# Editing a minibinder against a GIY-YIG domain-containing protein

The target is a GIY-YIG domain-containing protein from Bacteria candidate phyla.

Target sequence: METLDVSVASIATIINKFYVYVLFSYKDKGLYIGYTTDLKKRLIAHVKGQVTSTRLRRPFKLIHYEYFISKVDAKAREKFLKSGFGRKQLKQALKRTLLKEN

Starting binder sequence: MNRYDKAHEELNELIDKHKIGQSDEEFKDDFYAFAKRKFGEISFVDELRSFDMDDDEDRDEFDKLSWLIVDLIERYAQ

All structures and outcomes described here are a model's predictions, plausible but untested by experiment.

## Step 1: Ile15Ala

Claim: the Ile15Ala variant and the parent sequence, meaning the best binder so far, are predicted to bind about equally. True or false? True, and the parent stays.

In the binder's first helix, Ile15 rests against target Leu56 and Arg57, whereas alanine only grazes target Ser53 and Arg57. The larger side chain apparently contributes little.

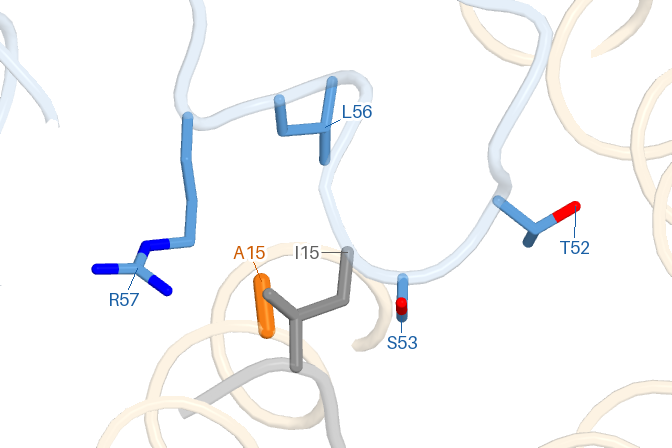
Ile15Ala near target Thr52, Ser53, Leu56 and Arg57, with the old side chain gray, the new one orange and target residues blue. Each close-up shows one of several predicted models, with close polar atoms joined by dashes; some don't hold up in repeat predictions, and the text doesn't count them.

## Step 2: Asp63Asn

What is the predicted effect of Asp63Asn on binding? Negative, so Asp63 stays.

Asp63, in the binder's fourth helix, forms a salt bridge with target Arg42 and hydrogen bonds with target Thr52. With asparagine, the model cannot place the binder reliably. Since the shape hardly changes, the missing charge is the likely cause.

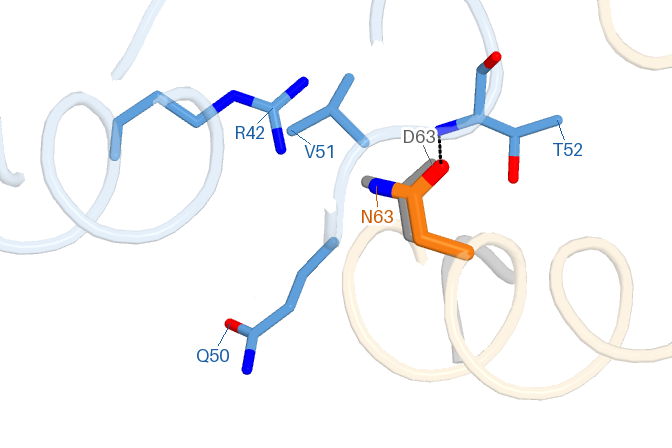
Asp63Asn beside target Arg42, Gln50, Val51 and Thr52.

## Step 3: Lys19Gly and Asp63Leu

Could you tell me whether Lys19Gly with Asp63Leu gains or loses predicted affinity? It loses a great deal, and neither edit is kept.

First-helix Lys19 lies against target Asp28 and Arg57 in the parent; the variant has no dependable placement. Glycine can loosen a helix, and leucine cannot pair with target Arg42, so either edit could contribute.

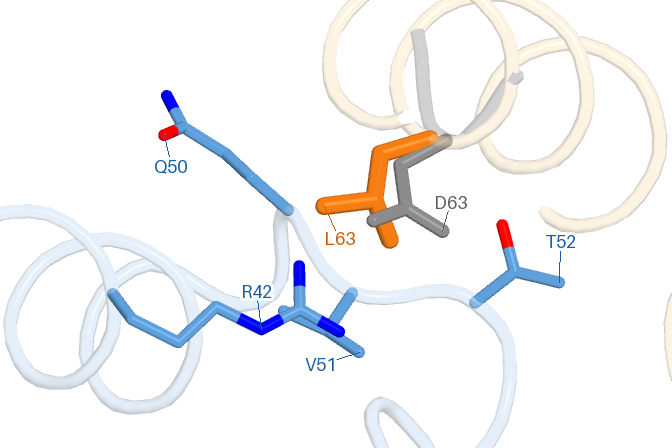
Asp63Leu, overlaid on the parent's pose, near target Arg42 and Thr52.

## Step 4: Asp56Glu

True or false: Asp56Glu leaves predicted binding about the same? False; it is far better, and the variant becomes the parent sequence.

Fourth-helix Asp56 hydrogen bonds to the side chain and backbone of target Thr37. Glutamate keeps those bonds, also bonds to target Thr36, and lies along the target from Tyr35 to Thr37. The charge is unchanged, so the extra carbon's reach probably explains the gain. Elsewhere, binder Asp71 picks up a salt bridge with target Arg55.

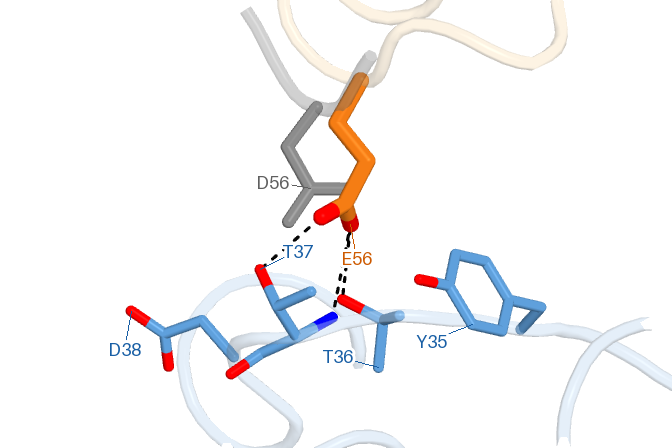
Asp56Glu beside target Tyr35, Thr36, Thr37 and Asp38.

## Step 5: His18Tyr and Lys19Tyr

How do His18Tyr and Lys19Tyr affect modelled binding? Negatively, and both are dropped.

In the binder's first helix, His18 touches target Ser53, but Tyr18 finds no lasting partner. Tyr19 still meets target Arg57, while the backbone hydrogen bond from Lys19 to target Arg87 disappears. The rings seem to add bulk without useful contact.

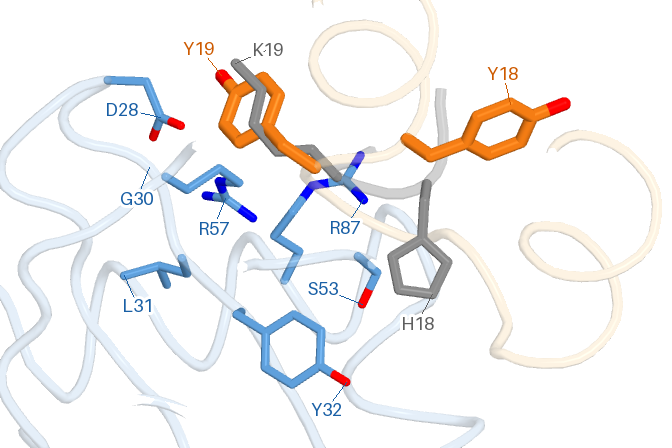
His18Tyr and Lys19Tyr near target Asp28, Ser53, Arg57 and Arg87.

## Step 6: Arg59Lys and Trp67Gly

Would you say that Arg59Lys with Trp67Gly gains or loses predicted affinity? It gains, and both fourth-helix edits enter the parent sequence.

Lys59 keeps the hydrogen bond to the backbone of target Tyr35 and stays near the like-charged target Arg42, though no longer pressed against it. Trp67 bonds to the backbone of target Gly49 and leans on target Arg55, whereas glycine only skims target Thr52 and Arg55. Binder Glu74 also loses touch with target Leu56. These losses do not readily explain the gain, and neither edit can take sole credit.

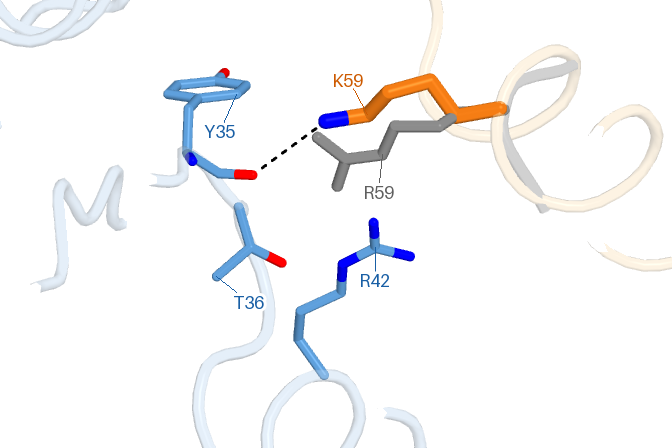
Arg59Lys beside target Tyr35, Thr36 and Arg42.

## Step 7: Ile15Leu and Glu56Asp

Claim: Ile15Leu with Glu56Asp matches the parent sequence in predicted binding. Is that true? No, it is far worse and is set aside.

Leu15 keeps target Ser53 but trades target Arg57 for Leu56, which binder Leu11 stops touching. Asp56 holds target Thr37 but loses Thr36. Given step 4, the shorter acid probably accounts for much of the drop.

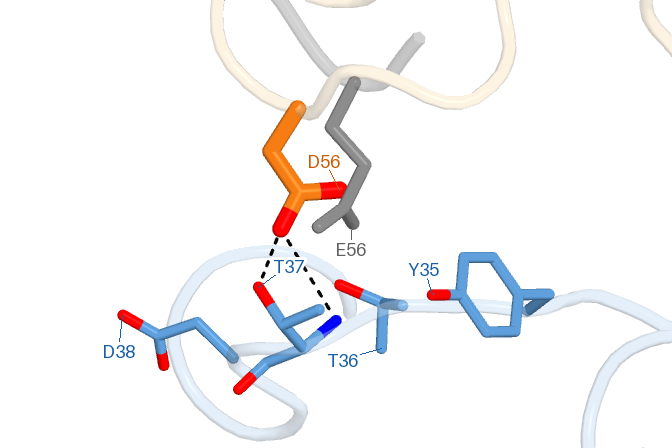
Glu56Asp beside target Tyr35, Thr36, Thr37 and Asp38.

## Step 8: Lys19Tyr and Asp63Trp

What is the computed effect of Lys19Tyr plus Asp63Trp on binding? Strongly negative, so the parent stands.

In the parent, Lys19 contacts target Arg57, and Asp63 sits among target Arg42, Val51 and Thr52. The variant's placement is uncertain. A large neutral ring plausibly fits this polar site poorly, though the tyrosine may share the blame.

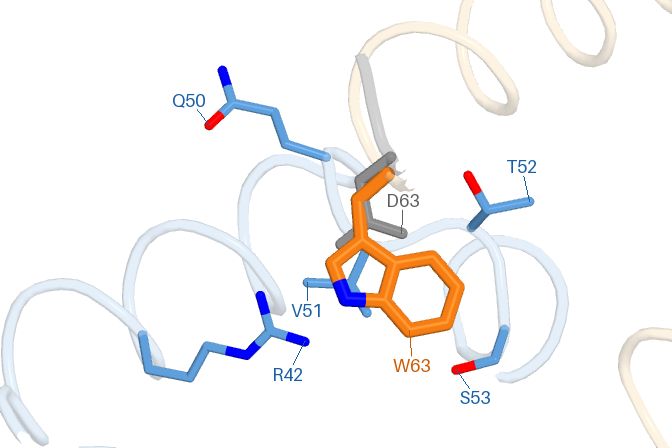
Asp63Trp, overlaid on the parent's pose, near target Arg42, Val51 and Thr52.

## Step 9: Leu11Arg and Glu74Asp

Can anyone tell me whether Leu11Arg with Glu74Asp raises or lowers predicted affinity? It lowers it sharply, and both edits are discarded.

First-helix Leu11 makes hydrophobic contact with target Leu56, and fourth-helix Glu74 forms a salt bridge with target Arg55. No reliable complex emerges for the variant. Arginine may bring charge into a greasy contact, and aspartate may fall short of its partner.

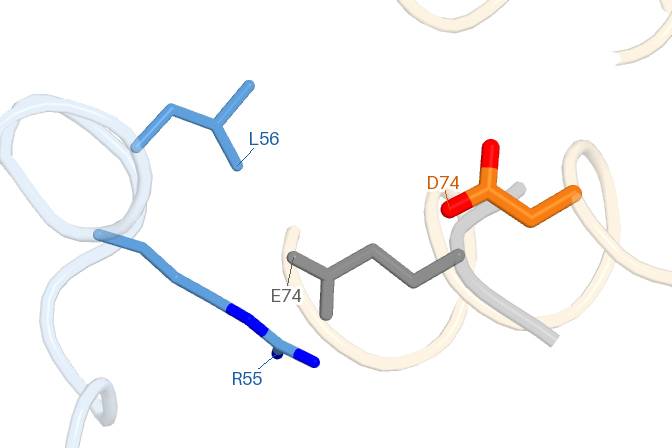
Glu74Asp, overlaid on the parent's pose, near target Arg55 and Leu56.

## Step 10: Asp63Asn and Glu74Arg

True or false: Asp63Asn with Glu74Arg is expected to bind about as well as the parent sequence? False; it does far worse and is not kept.

The binder loses the acid facing target Arg42 and gains a positive charge facing target Arg55, and the model cannot settle its position. Asp63Asn alone costs less on an earlier parent, suggesting that the charge reversal adds harm.

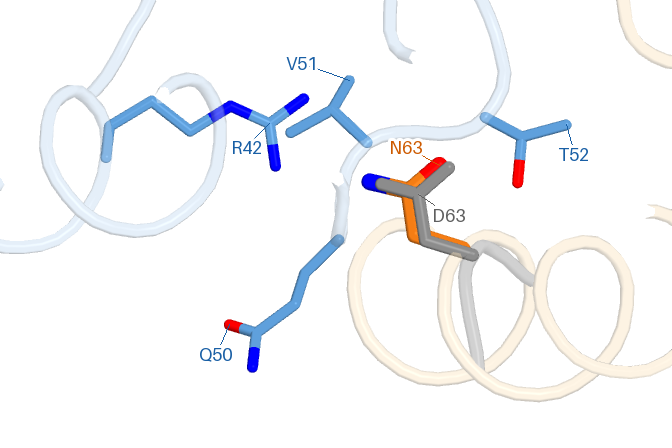
Asp63Asn, overlaid on the parent's pose, near target Arg42 and Thr52.

## Step 11: Asp63Arg and Gly67Phe

How would you sum up the predicted effect of Asp63Arg and Gly67Phe on binding? Very negative; neither carries forward.

There is no trustworthy arrangement to inspect, but binder Arg63 would be expected to repel target Arg42. Phe67 restores bulk near target Thr52 and Arg55, with an effect that cannot be separated out.

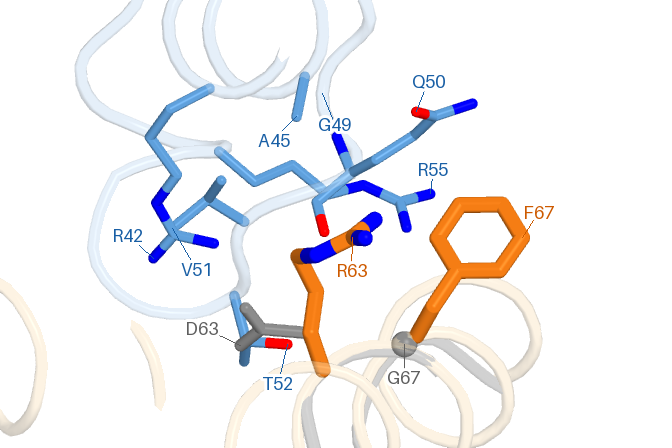
Asp63Arg and Gly67Phe, overlaid on the parent's pose, near target Arg42, Thr52 and Arg55.

## Step 12: Leu11Ile and Asp54Pro

Does Leu11Ile with Asp54Pro gain or lose modelled affinity? It loses heavily, leaving the parent in place.

Asp54, in a binder loop, forms a salt bridge with target Lys75. Proline removes that charge and restricts the backbone, while isoleucine reshapes the side chain facing target Leu56. Either might explain why the variant docks unconvincingly.

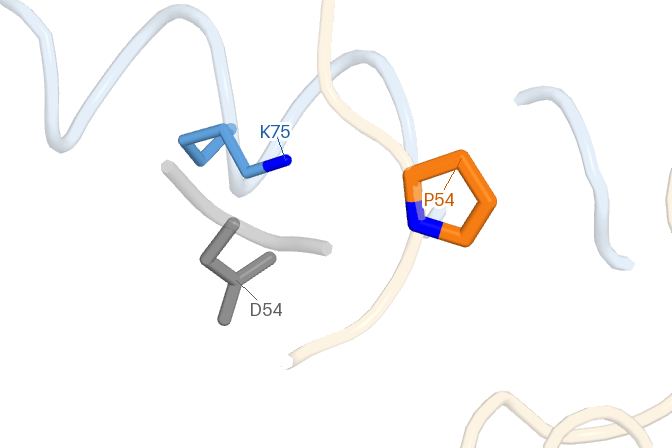
Asp54Pro, overlaid on the parent's pose, near target Lys75.

## Step 13: Ser66Phe

Claim: Ser66Phe makes little difference to predicted binding. True or false? False; it is far worse, and serine stays.

Ser66, in the binder's fourth helix, sits against target Thr52 and hydrogen bonds to it. Phenylalanine lacks the hydroxyl and is probably too large for the space, which would fit the variant's ill-defined binding position.

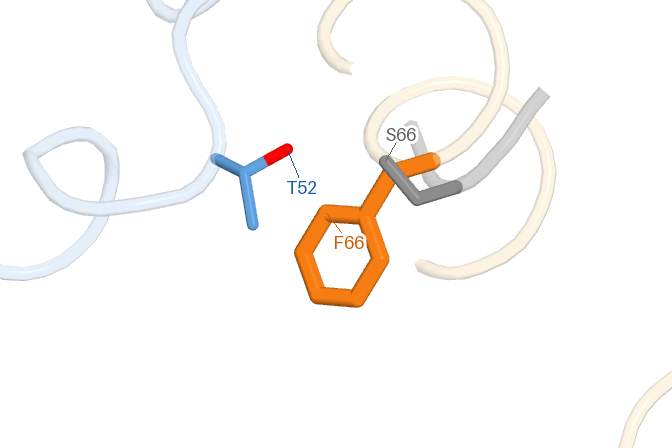
Ser66Phe beside target Thr52.

## Step 14: Lys59Ile and Val70Gln

What effect do Lys59Ile and Val70Gln have on computed binding? A strongly negative one, so both are dropped.

Isoleucine's side chain cannot replace lysine's hydrogen bond to the backbone of target Tyr35. Glutamine puts a longer, polar group where fourth-helix Val70 rests on target Arg55. Without a reliable complex, both explanations remain tentative.

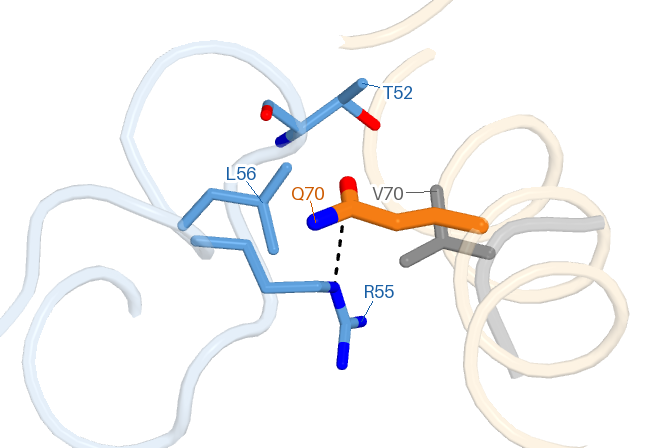
Val70Gln beside target Thr52, Arg55 and Leu56.

## Step 15: Asp63Tyr and Glu74Asp

Could you tell me whether Asp63Tyr with Glu74Asp gains or loses predicted affinity? It loses by a wide margin, and the parent holds.

Tyrosine removes the charge that pairs with target Arg42, and aspartate shortens the reach toward target Arg55. The model leaves the docking unresolved, but step 2 suggests that losing Asp63 is part of the cause.

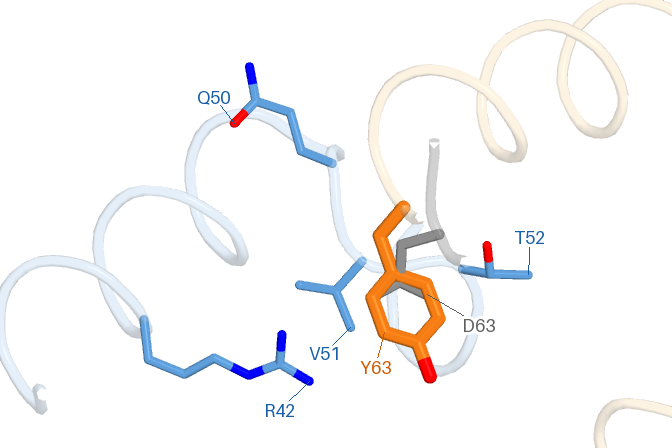
Asp63Tyr beside target Arg42, Gln50, Val51 and Thr52.

## Step 16: Glu56Trp and Asp60Asn

True or false: Glu56Trp with Asp60Asn is predicted to bind much like the parent sequence? False; it is far worse and is discarded.

Binder Glu56 hydrogen bonds to target Thr36 and Thr37, while Asp60, a turn along the helix, only brushes target Lys41 and Arg42 in this parent. Tryptophan is therefore the likelier culprit, though the variant offers no dependable structure to check.

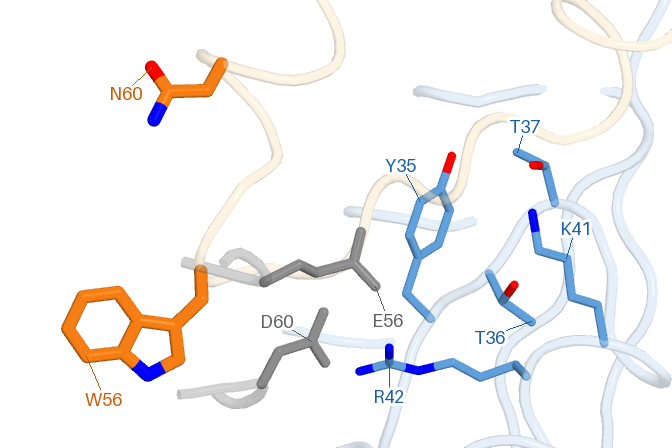
Glu56Trp and Asp60Asn near target Thr36, Thr37, Lys41 and Arg42.

## Step 17: Leu11Phe and Lys59Arg

What is the predicted effect of Leu11Phe and Lys59Arg on binding? Positive, and both join the parent sequence.

Phe11 keeps the contact with target Leu56 and extends to target Thr52. Arg59 retains the bond to the backbone of target Tyr35 and lies against target Arg42 again, despite their like charges. Binder Asp63 stops touching target Val51. Fuller packing may explain the gain, but neither edit is tested alone.

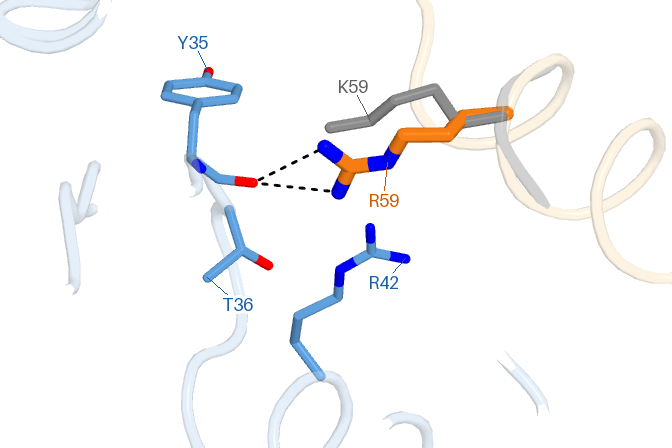
Lys59Arg beside target Tyr35, Thr36 and Arg42.

## Step 18: Phe27Thr

Would you expect Phe27Thr to gain or lose affinity? It is predicted to lose a great deal, so phenylalanine stays.

From the binder's second helix, Phe27 covers target Thr52 and Ser53. Threonine scarcely reaches Ser53, and the binder shifts on the target. The broad ring apparently helps seat it against this loop.

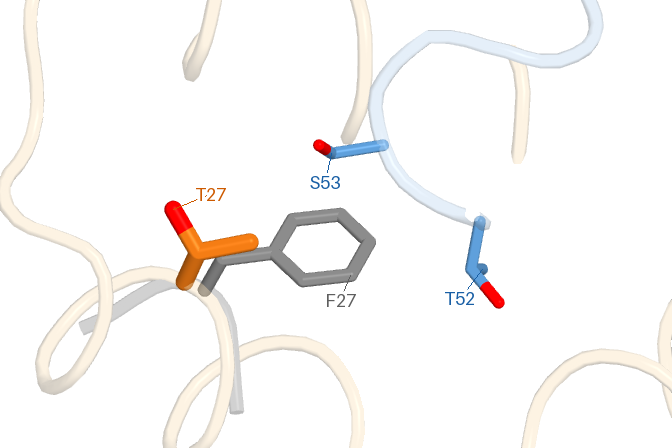
Phe27Thr beside target Thr52 and Ser53.

## Step 19: Asp24Val and Phe27Leu

Claim: Asp24Val with Phe27Leu roughly equals the parent sequence in modelled binding. True or false? False; it is far worse and is not kept.

Second-helix Asp24 sits near the like-charged target Glu78 but forms a salt bridge with target Lys82. Valine gives up that bridge, and leucine may cover target Thr52 and Ser53 less well than a ring. The variant's placement is too uncertain to say more.

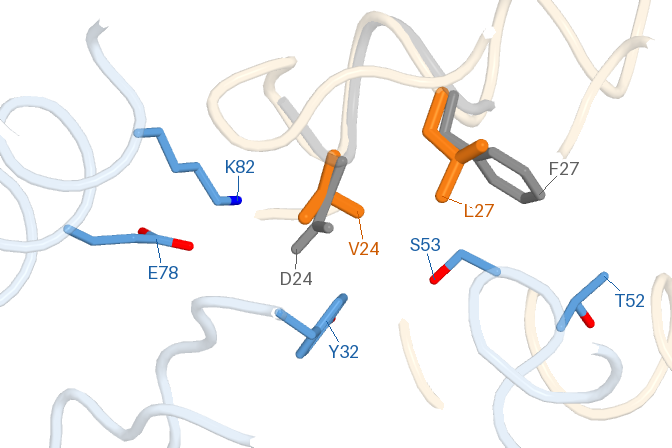
Asp24Val and Phe27Leu, overlaid on the parent's pose, near target Thr52, Ser53, Glu78 and Lys82.

## What this target wants from a binder

The best design comes from step 17. It carries Leu11Phe, Asp56Glu and Trp67Gly, and is predicted to bind far better than the start, with a confidently modelled interface.

Final sequence: MNRYDKAHEEFNELIDKHKIGQSDEEFKDDFYAFAKRKFGEISFVDELRSFDMDDEEDRDEFDKLSGLIVDLIERYAQ

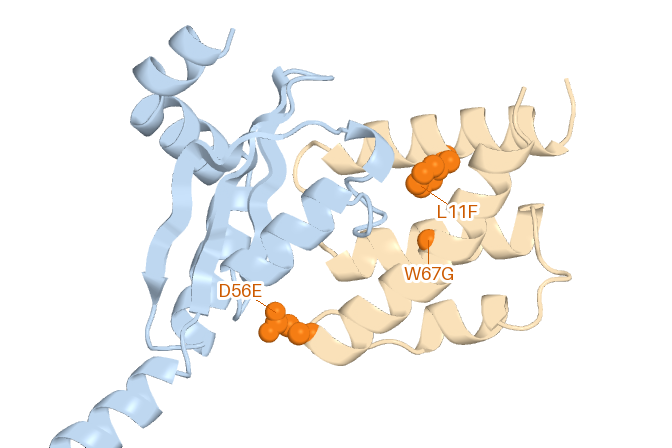
The final complex, with the target pale blue, the binder pale orange and side chains that differ from the start as orange spheres.

The predictions favor an acidic fourth helix on the binder. The clearest cases are Glu56, long enough to bond with both target Thr36 and Thr37, and Asp63, paired with target Arg42. Binder Asp60 meets target Lys41, binder Asp71 and Glu74 meet target Arg55, and the binder's loop residue Asp54 meets target Lys75, though none of these is tested alone.

Around target Thr52, they favor the binder's aromatic Phe27 and small, polar Ser66, accompanied by Phe11 and Phe31. Binder position 59 accommodates arginine or lysine as a donor to the backbone of target Tyr35, and Val70 gives target Arg55 a nonpolar surface. Bulk appears dispensable at binder positions 15 and 67.

The predictions disfavor neutralizing the binder's Asp63, shortening Glu56, crowding position 66 or removing the ring at 27. Less certainly, since the evidence comes from paired edits, they also disfavor positive charge at binder positions 11, 63 and 74.